Biochemist: The target is a phosphoribosylpyrophosphate synthetase from Zobellia, possibly just one domain of it: MNGEYAKHEKDAIDEFEKKGYTARYRYENDVLINLETHKNYKPVDITIIKEFRYEGMSNPDDLSILYIIETTDGSKGTFLMAYGPSADIDTATFFKDVPDENYHRE

The starting binder is a nanobody: QVQLQESGGGSVQAGGSLRLSCVASGSILKVDIMDWYRQAPGKQRELVAGIISSGYTSYGDFVKGRFTISRDNAKNTVYLQMDSLKPEDTAVYYCAAFVLTSSGRYKWYWGHGTQVTVSS

A model of the two together, with the target as the first chain:
């Protein structure tokens, strides 16, 4: 089952880029920022289409979560968050605050 | 394995210019995002500039047109041209890159930093 635990981030990113999920985002100061348009998003503006979790095979500090995202202004893209010892707690809190109705659990 | 190496830091008088470089090397399939951050003593680290593989750029508000980021597609190298430098720009400047490694994993890597000192 590859839906939530794809083997490599590349595989999931490549698949969704073919479906138009090409935008890239940065987290800063409690907002997610589209790196092409510079538009800012609060958690309420985010829809999580899918998430994938990855663990490093030879380095346990290589934990990550890949989010497939749509935003209220119509952007579609991906955001990779380090999770675990190197995780940014503020970024993790941002995604926990995405409303449950915006979180597609497939 | 990926390493980032900054160069080009140093001391300059206010109004002067410096050009920083950062080379990503190792088992790399693609460098997606390349960023410059800076951190002055007692302050939080802040984004100076970033550039994604498609060429889109972003800048911290304090830059106000004084700095220019660019990248060399073939050499996995990012540059930061810093003009009209002010004493407030004094900081350690860090390169960061979001890299697709040969194993198919995406990760952020950080350089060790290069000191920039601007005297009045």

What does the site look like?

Structural biologist: Every structure and effect on binding here is computed, not measured, and numbering runs sequentially along each chain. The nanobody's CDR1 meets the target's K10, R24 and R26. CDR2 lies against the target's L35, E36 and H38, while CDR3 reaches helical E9, K10 and I13, strand residue L80 and nearby D62.

Biochemist: With that design as our reference, does K30R+Y56T weaken or strengthen binding?

Structural biologist: It strengthens predicted binding greatly. In CDR1, R30 stays near the target's like-charged R24, as lysine did, but adds a salt bridge to E17. In CDR2, T56 keeps tyrosine's packing on the target's E36 and adds a hydrogen bond. Binder S54 also bonds to E36, and I33 packs on target L35, though binder S58 loses its bond to R26. Either mutation could be responsible, and both enter the reference.

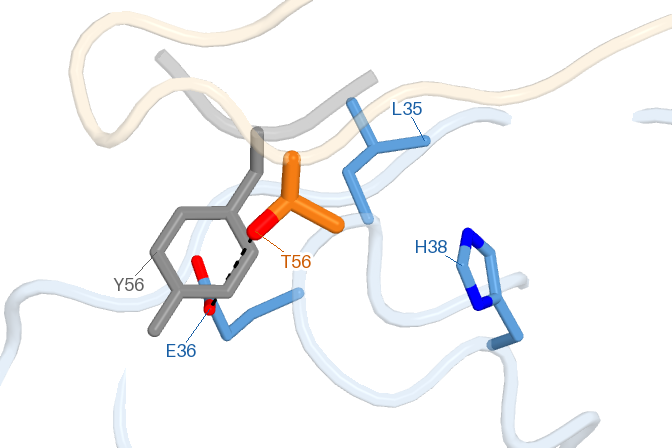
Y56T beside target L35, E36 and H38, with the old side chain gray, the new one orange and target residues blue. Throughout, dashed lines are the polar contacts of just the one model drawn; the discussion ignores those that don't recur across predictions.

Biochemist: Is I52S+R105H likely to gain or lose affinity?

Structural biologist: Likely to lose a great deal, with no reliable placement on the target. In the reference, CDR2's I52 packs against target L35 and E36, and CDR3's R105 packs on H8 and E9, forming a salt bridge with the latter. Serine offers little nonpolar surface, and histidine is shorter than arginine and mostly neutral, so either could hurt.

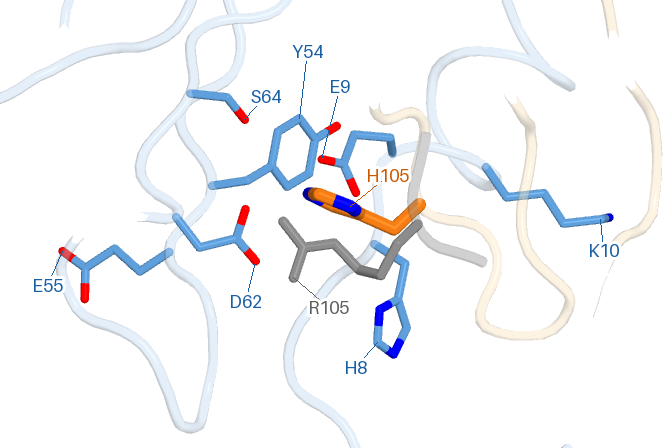
R105H near target H8, E9 and E55, overlaid on the reference pose.

Biochemist: Tell me plainly whether D35V+T56S helps or harms.

Structural biologist: It harms predicted binding badly, leaving the pose uncertain. Valine cannot make the salt bridge between CDR1's D35 and the target's R26. Serine keeps T56's hydroxyl but drops a methyl that may help it pack on target E36. I suspect the lost charge more, but cannot separate them.

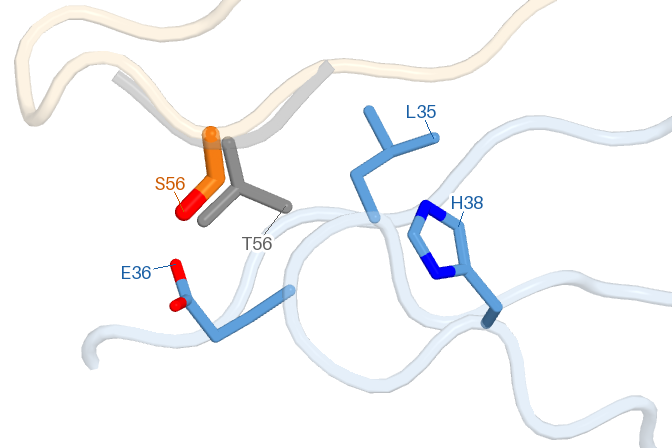
T56S near target L35, E36 and H38, overlaid on the reference pose.

Biochemist: Is I52P+L100I going to bind worse?

Structural biologist: Yes, far worse in the prediction, with no dependable pose. Proline replaces the side chain resting on target L35 and E36 and constrains the backbone. CDR3's L100 packs on target K10, and isoleucine, though equally hydrophobic, branches earlier and might fit differently.

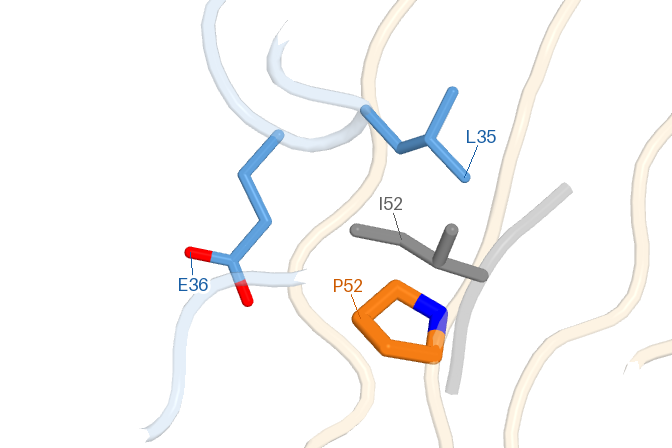
I52P with target L35 and E36.

Biochemist: Does G50D+I52T weaken or strengthen it?

Structural biologist: It weakens modelled binding sharply, and no clear pose emerges. CDR2's G50 only grazes the target's R26. Aspartate might seem a natural partner, but it needs room and would add charge near the binder's D35. Threonine also makes position 52 smaller and more polar.

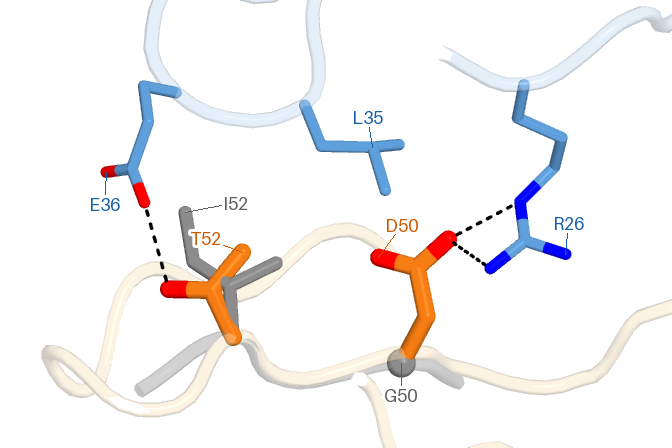
G50D+I52T with target R26, L35 and E36.

Biochemist: How would you assess T57R+G104A+Y106P for affinity?

Structural biologist: A large loss is likely, without a trustworthy pose. Binder T57 hydrogen-bonds through its backbone to target H38, and G104 pairs with the backbone of E9 and K10. Binder Y106 packs on E9 and I13 and bonds to R24. Alanine and proline could distort CDR3 by limiting its backbone angles, though the arginine may contribute.

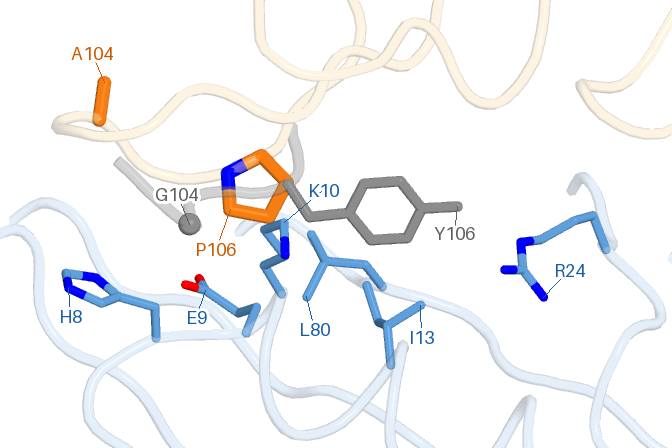
G104A+Y106P with target E9, K10, I13 and R24.

Biochemist: Does S54R+F98L+Y106L help or harm?

Structural biologist: It helps predicted binding clearly. In CDR2, R54 turns serine's hydrogen bond with target E36 into a salt bridge. In CDR3, L98 mostly gives up phenylalanine's packing on target L80, but L106 picks up that contact, keeping E9 and I13 while losing tyrosine's bond to R24. Binder R105 also gains packing on target M57. Charge pairing and a better hydrophobic fit are both plausible causes. All three mutations join the reference.

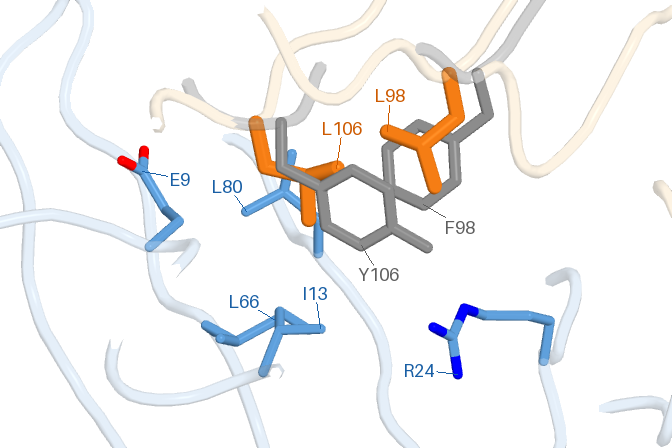
F98L+Y106L with target E9, I13, R24 and L80.

Biochemist: Will L100A+Y109T bind worse than this new reference?

Structural biologist: Yes, much worse by prediction, and its placement is unresolved. Alanine probably cannot reproduce L100's packing on target K10, whose long hydrocarbon stem suits leucine. Binder Y109 only brushes target M57, but might support CDR3's shape.

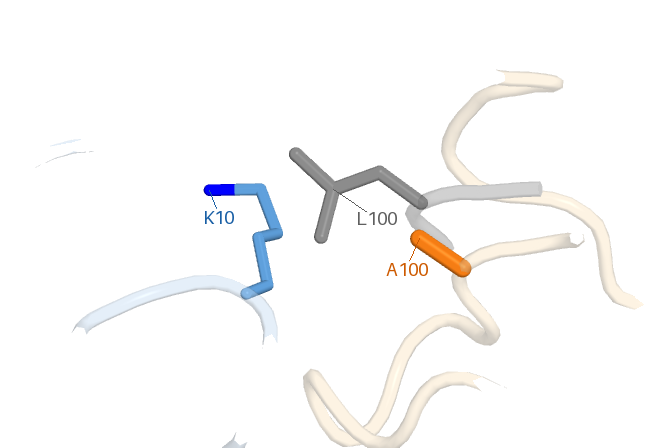
L100A with target K10.

Biochemist: Is binding weaker or stronger with R105K+L106I?

Structural biologist: Weaker in the model, though not drastically. K105 retains the salt bridge to target E9 and packing on E9 and M57, but loses arginine's packing on H8 and hydrogen bond to the E55 backbone. I106 keeps leucine's partners, and binder L98 now packs on target L80. That suggests arginine's broad guanidinium group offers more than charge, although isoleucine's shape could also matter.

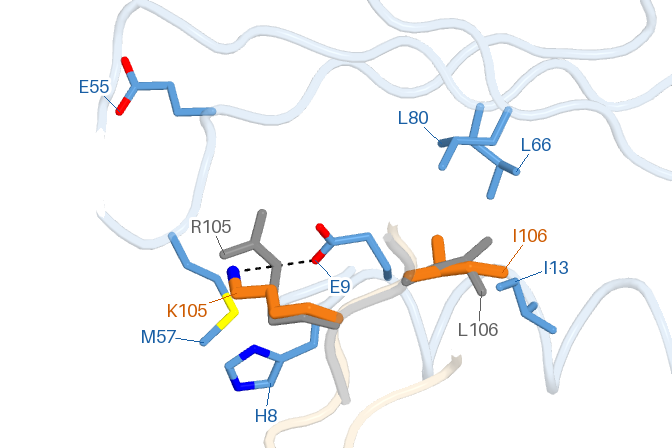
R105K+L106I with target H8, E9, I13, E55, M57 and L80.

Biochemist: Should S58D+L100Y+R105Y gain or lose affinity?

Structural biologist: It should lose heavily, by prediction. CDR2's S58 was marginal, and D58 gains a salt bridge to target R26, while Y100 adds target I13 to its K10 packing. But Y105 merely skims target A6, E9 and Y54, forfeiting arginine's network. Binder G104's backbone bonds and T56's bond to E36 also disappear. The new contacts apparently cannot offset those losses.

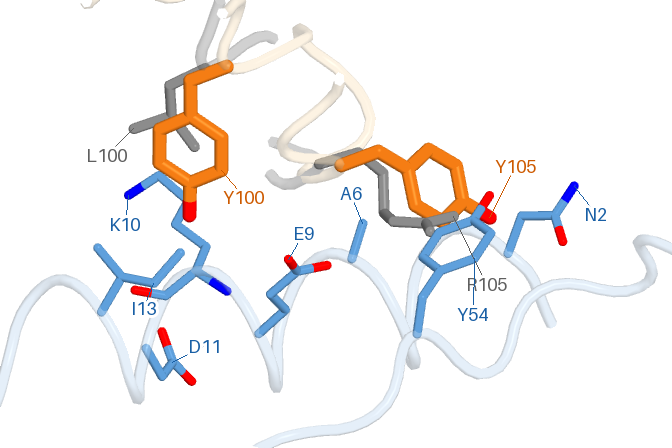
L100Y+R105Y with target A6, E9, K10, I13 and Y54.

Biochemist: Plainly, does I52A+T56V help or harm?

Structural biologist: It harms computed binding severely. A52 has no lasting contact where isoleucine covered target L35 and E36. V56, nearly threonine's shape, still packs on E36 but has no hydroxyl to bond with it. Each mutation removes a contact, so both may contribute.

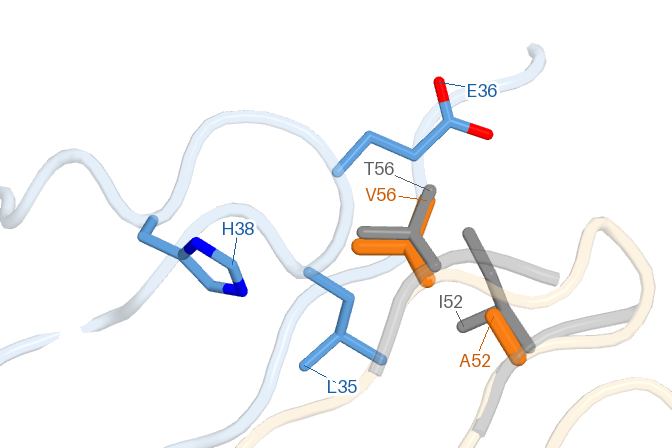
I52A+T56V with target L35, E36 and H38.

Biochemist: Is S103N+L106A going to bind worse?

Structural biologist: Yes, far worse in the model. CDR3's N103 gains a backbone hydrogen bond to target H8, which serine hardly reached. A106 packs on and backbone-bonds to target E9 but loses I13 and L80, probably leaving that hydrophobic patch unfilled. Binder R30 also switches from target E17 to D14, and T56 loses its bond to E36, suggesting a wider shift.

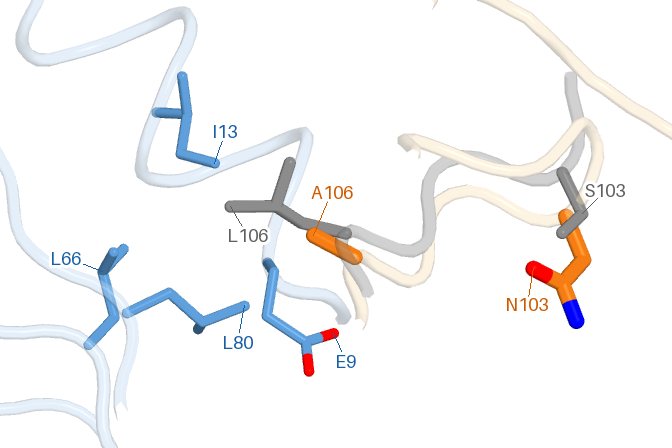
S103N+L106A with target E9, I13, L66 and L80.

Biochemist: Does G50Y+R105Y+W108V weaken or strengthen binding?

Structural biologist: It weakens predicted binding greatly. Unlike glycine, Y50 packs on target L35 and hydrogen-bonds to its backbone and to H38. Yet Y105 keeps only the packing on target M57, and V108 loses tryptophan's faint touch on L80. Framework L47 also leaves target R26, and binder T56's bond to E36 goes. Losing R105 is a plausible cause, but the bulk at 50 may also displace neighbours.

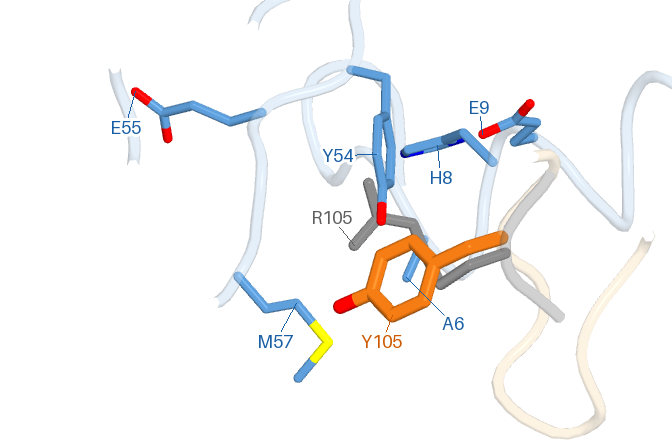
R105Y with target H8, E9, E55 and M57.

Biochemist: Is affinity likely to rise or fall with R30Y+I52S+W108L?

Structural biologist: Likely to fall steeply, with no convincing pose. Tyrosine cannot keep R30's salt bridge to target E17, and serine again strips hydrophobic bulk from binder position 52. W108 has so little target contact that the interface says little about replacing it.

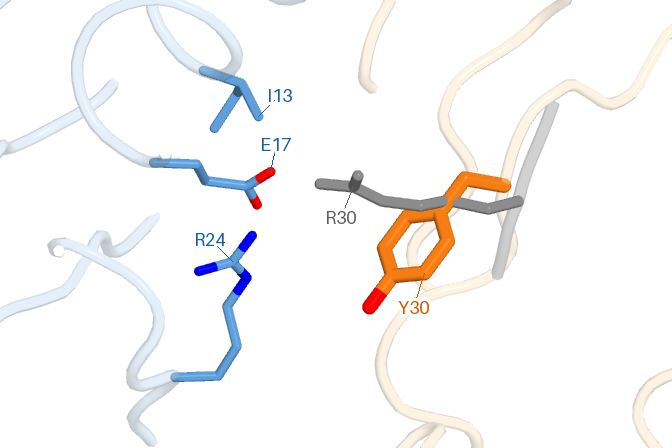
R30Y near target I13, E17 and R24, overlaid on the reference pose.

Biochemist: And does D35R+L98S help or harm?

Structural biologist: It does great harm in the prediction, and the pose is undetermined. Binder position 35 now presents a positive charge to the target's R26, presumably trading attraction for repulsion. Binder L98 only grazes target L80, so any cost of serine might lie within the nanobody.

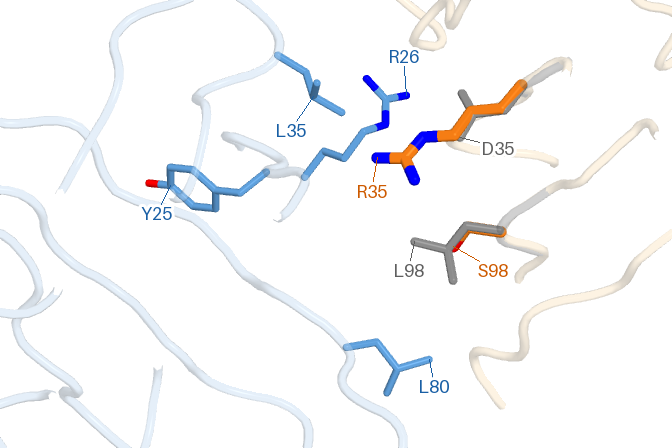
D35R+L98S near target R26, L35 and L80, overlaid on the reference pose.

Biochemist: Will I33D+T56I+R105L bind worse?

Structural biologist: Yes, it is expected to be much worse, with no secure placement. Aspartate puts a charge where binder I33 packed on the target's hydrophobic L35. The other mutations remove the groups that bond to target E36 and E9. All three look chemically mismatched.

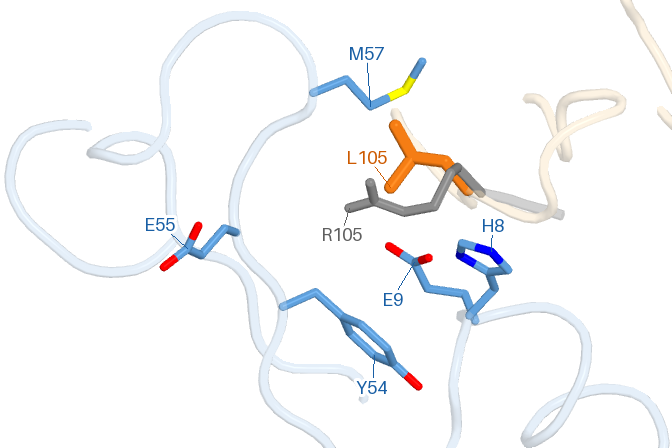
R105L near target H8, E9, E55 and M57, overlaid on the reference pose.

Biochemist: Does G104D+R105G+L106R weaken or strengthen it?

Structural biologist: It weakens modelled binding drastically, leaving no credible pose. Aspartate replaces the flexible glycine beside target E9 and K10, and glycine erases R105's side-chain contacts. Arginine at 106 seems a poor substitute, since it brings charge to the patch at target I13 and L80.

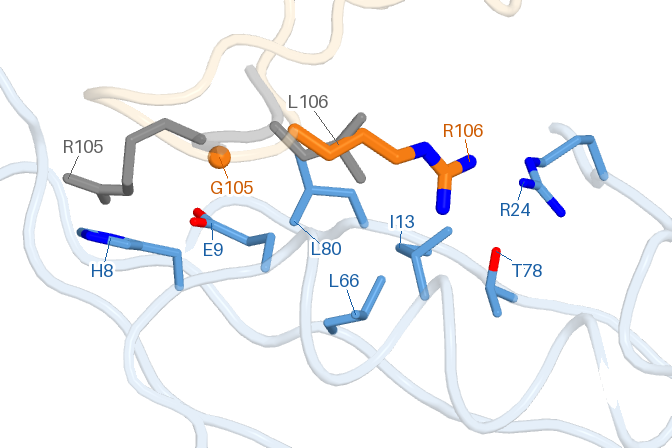
R105G+L106R near target E9, I13, R24 and L80, overlaid on the reference pose.

Biochemist: What is your assessment of L29M+R30P+I52E, gain or loss?

Structural biologist: A large predicted loss, again without a reliable pose. Methionine might preserve L29's packing on target K10, but proline removes R30's bridge to E17 and constrains CDR1. Glutamate at 52 would face the target's hydrophobic L35 and acidic E36, suiting neither.

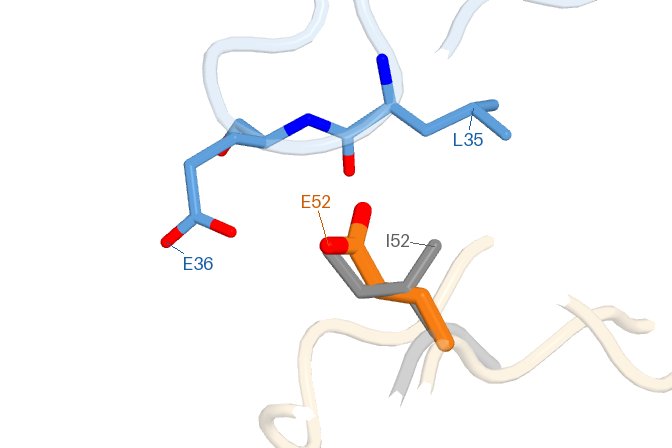
I52E near target L35 and E36, overlaid on the reference pose.

Biochemist: Which design comes out best overall?

Structural biologist: The mutant carrying K30R+S54R+Y56T+F98L+Y106L, with a confidently modelled interface and predicted binding far better than the start: QVQLQESGGGSVQAGGSLRLSCVASGSILRVDIMDWYRQAPGKQRELVAGIISRGTTSYGDFVKGRFTISRDNAKNTVYLQMDSLKPEDTAVYYCAALVLTSSGRLKWYWGHGTQVTVSS

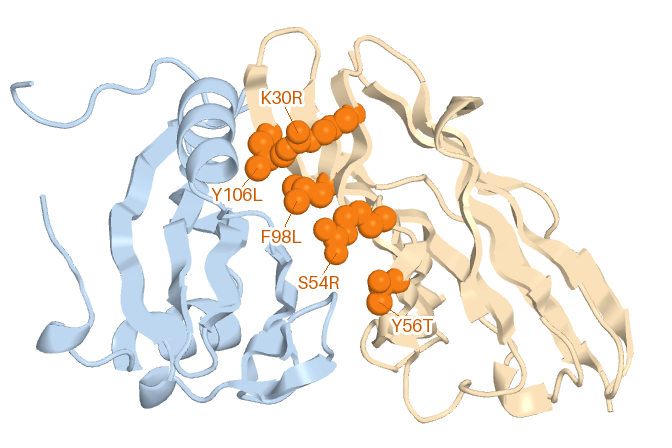
The final complex, with the target pale blue, the binder pale orange and side chains that differ from the start as orange spheres.

Biochemist: So what does this target want from a binder?

Structural biologist: The predictions favor complementary charges around hydrophobic contacts, though mutations always came in groups, so individual roles are inferred. Binder R30, R54 and R105 pair with target E17, E36 and E9, while binder D32 and D35 pair with target R24 and R26. Binder T56 supplies a hydroxyl for E36, and the backbones of binder T57 and G104 bond to H38 and to E9 and K10, respectively.

For packing, they favor binder I33 and I52 against target L35, L29 and L100 against K10, and L106 across I13 and L80, with framework L47 resting on R26.

They disfavor small or polar residues at binder position 52, removing the acid at 35, shrinking 100 or 106 to alanine, and giving up glycine at 50 or 104. Every mutant that replaced R105 fared worse, even with lysine, and new contacts elsewhere never made up the difference.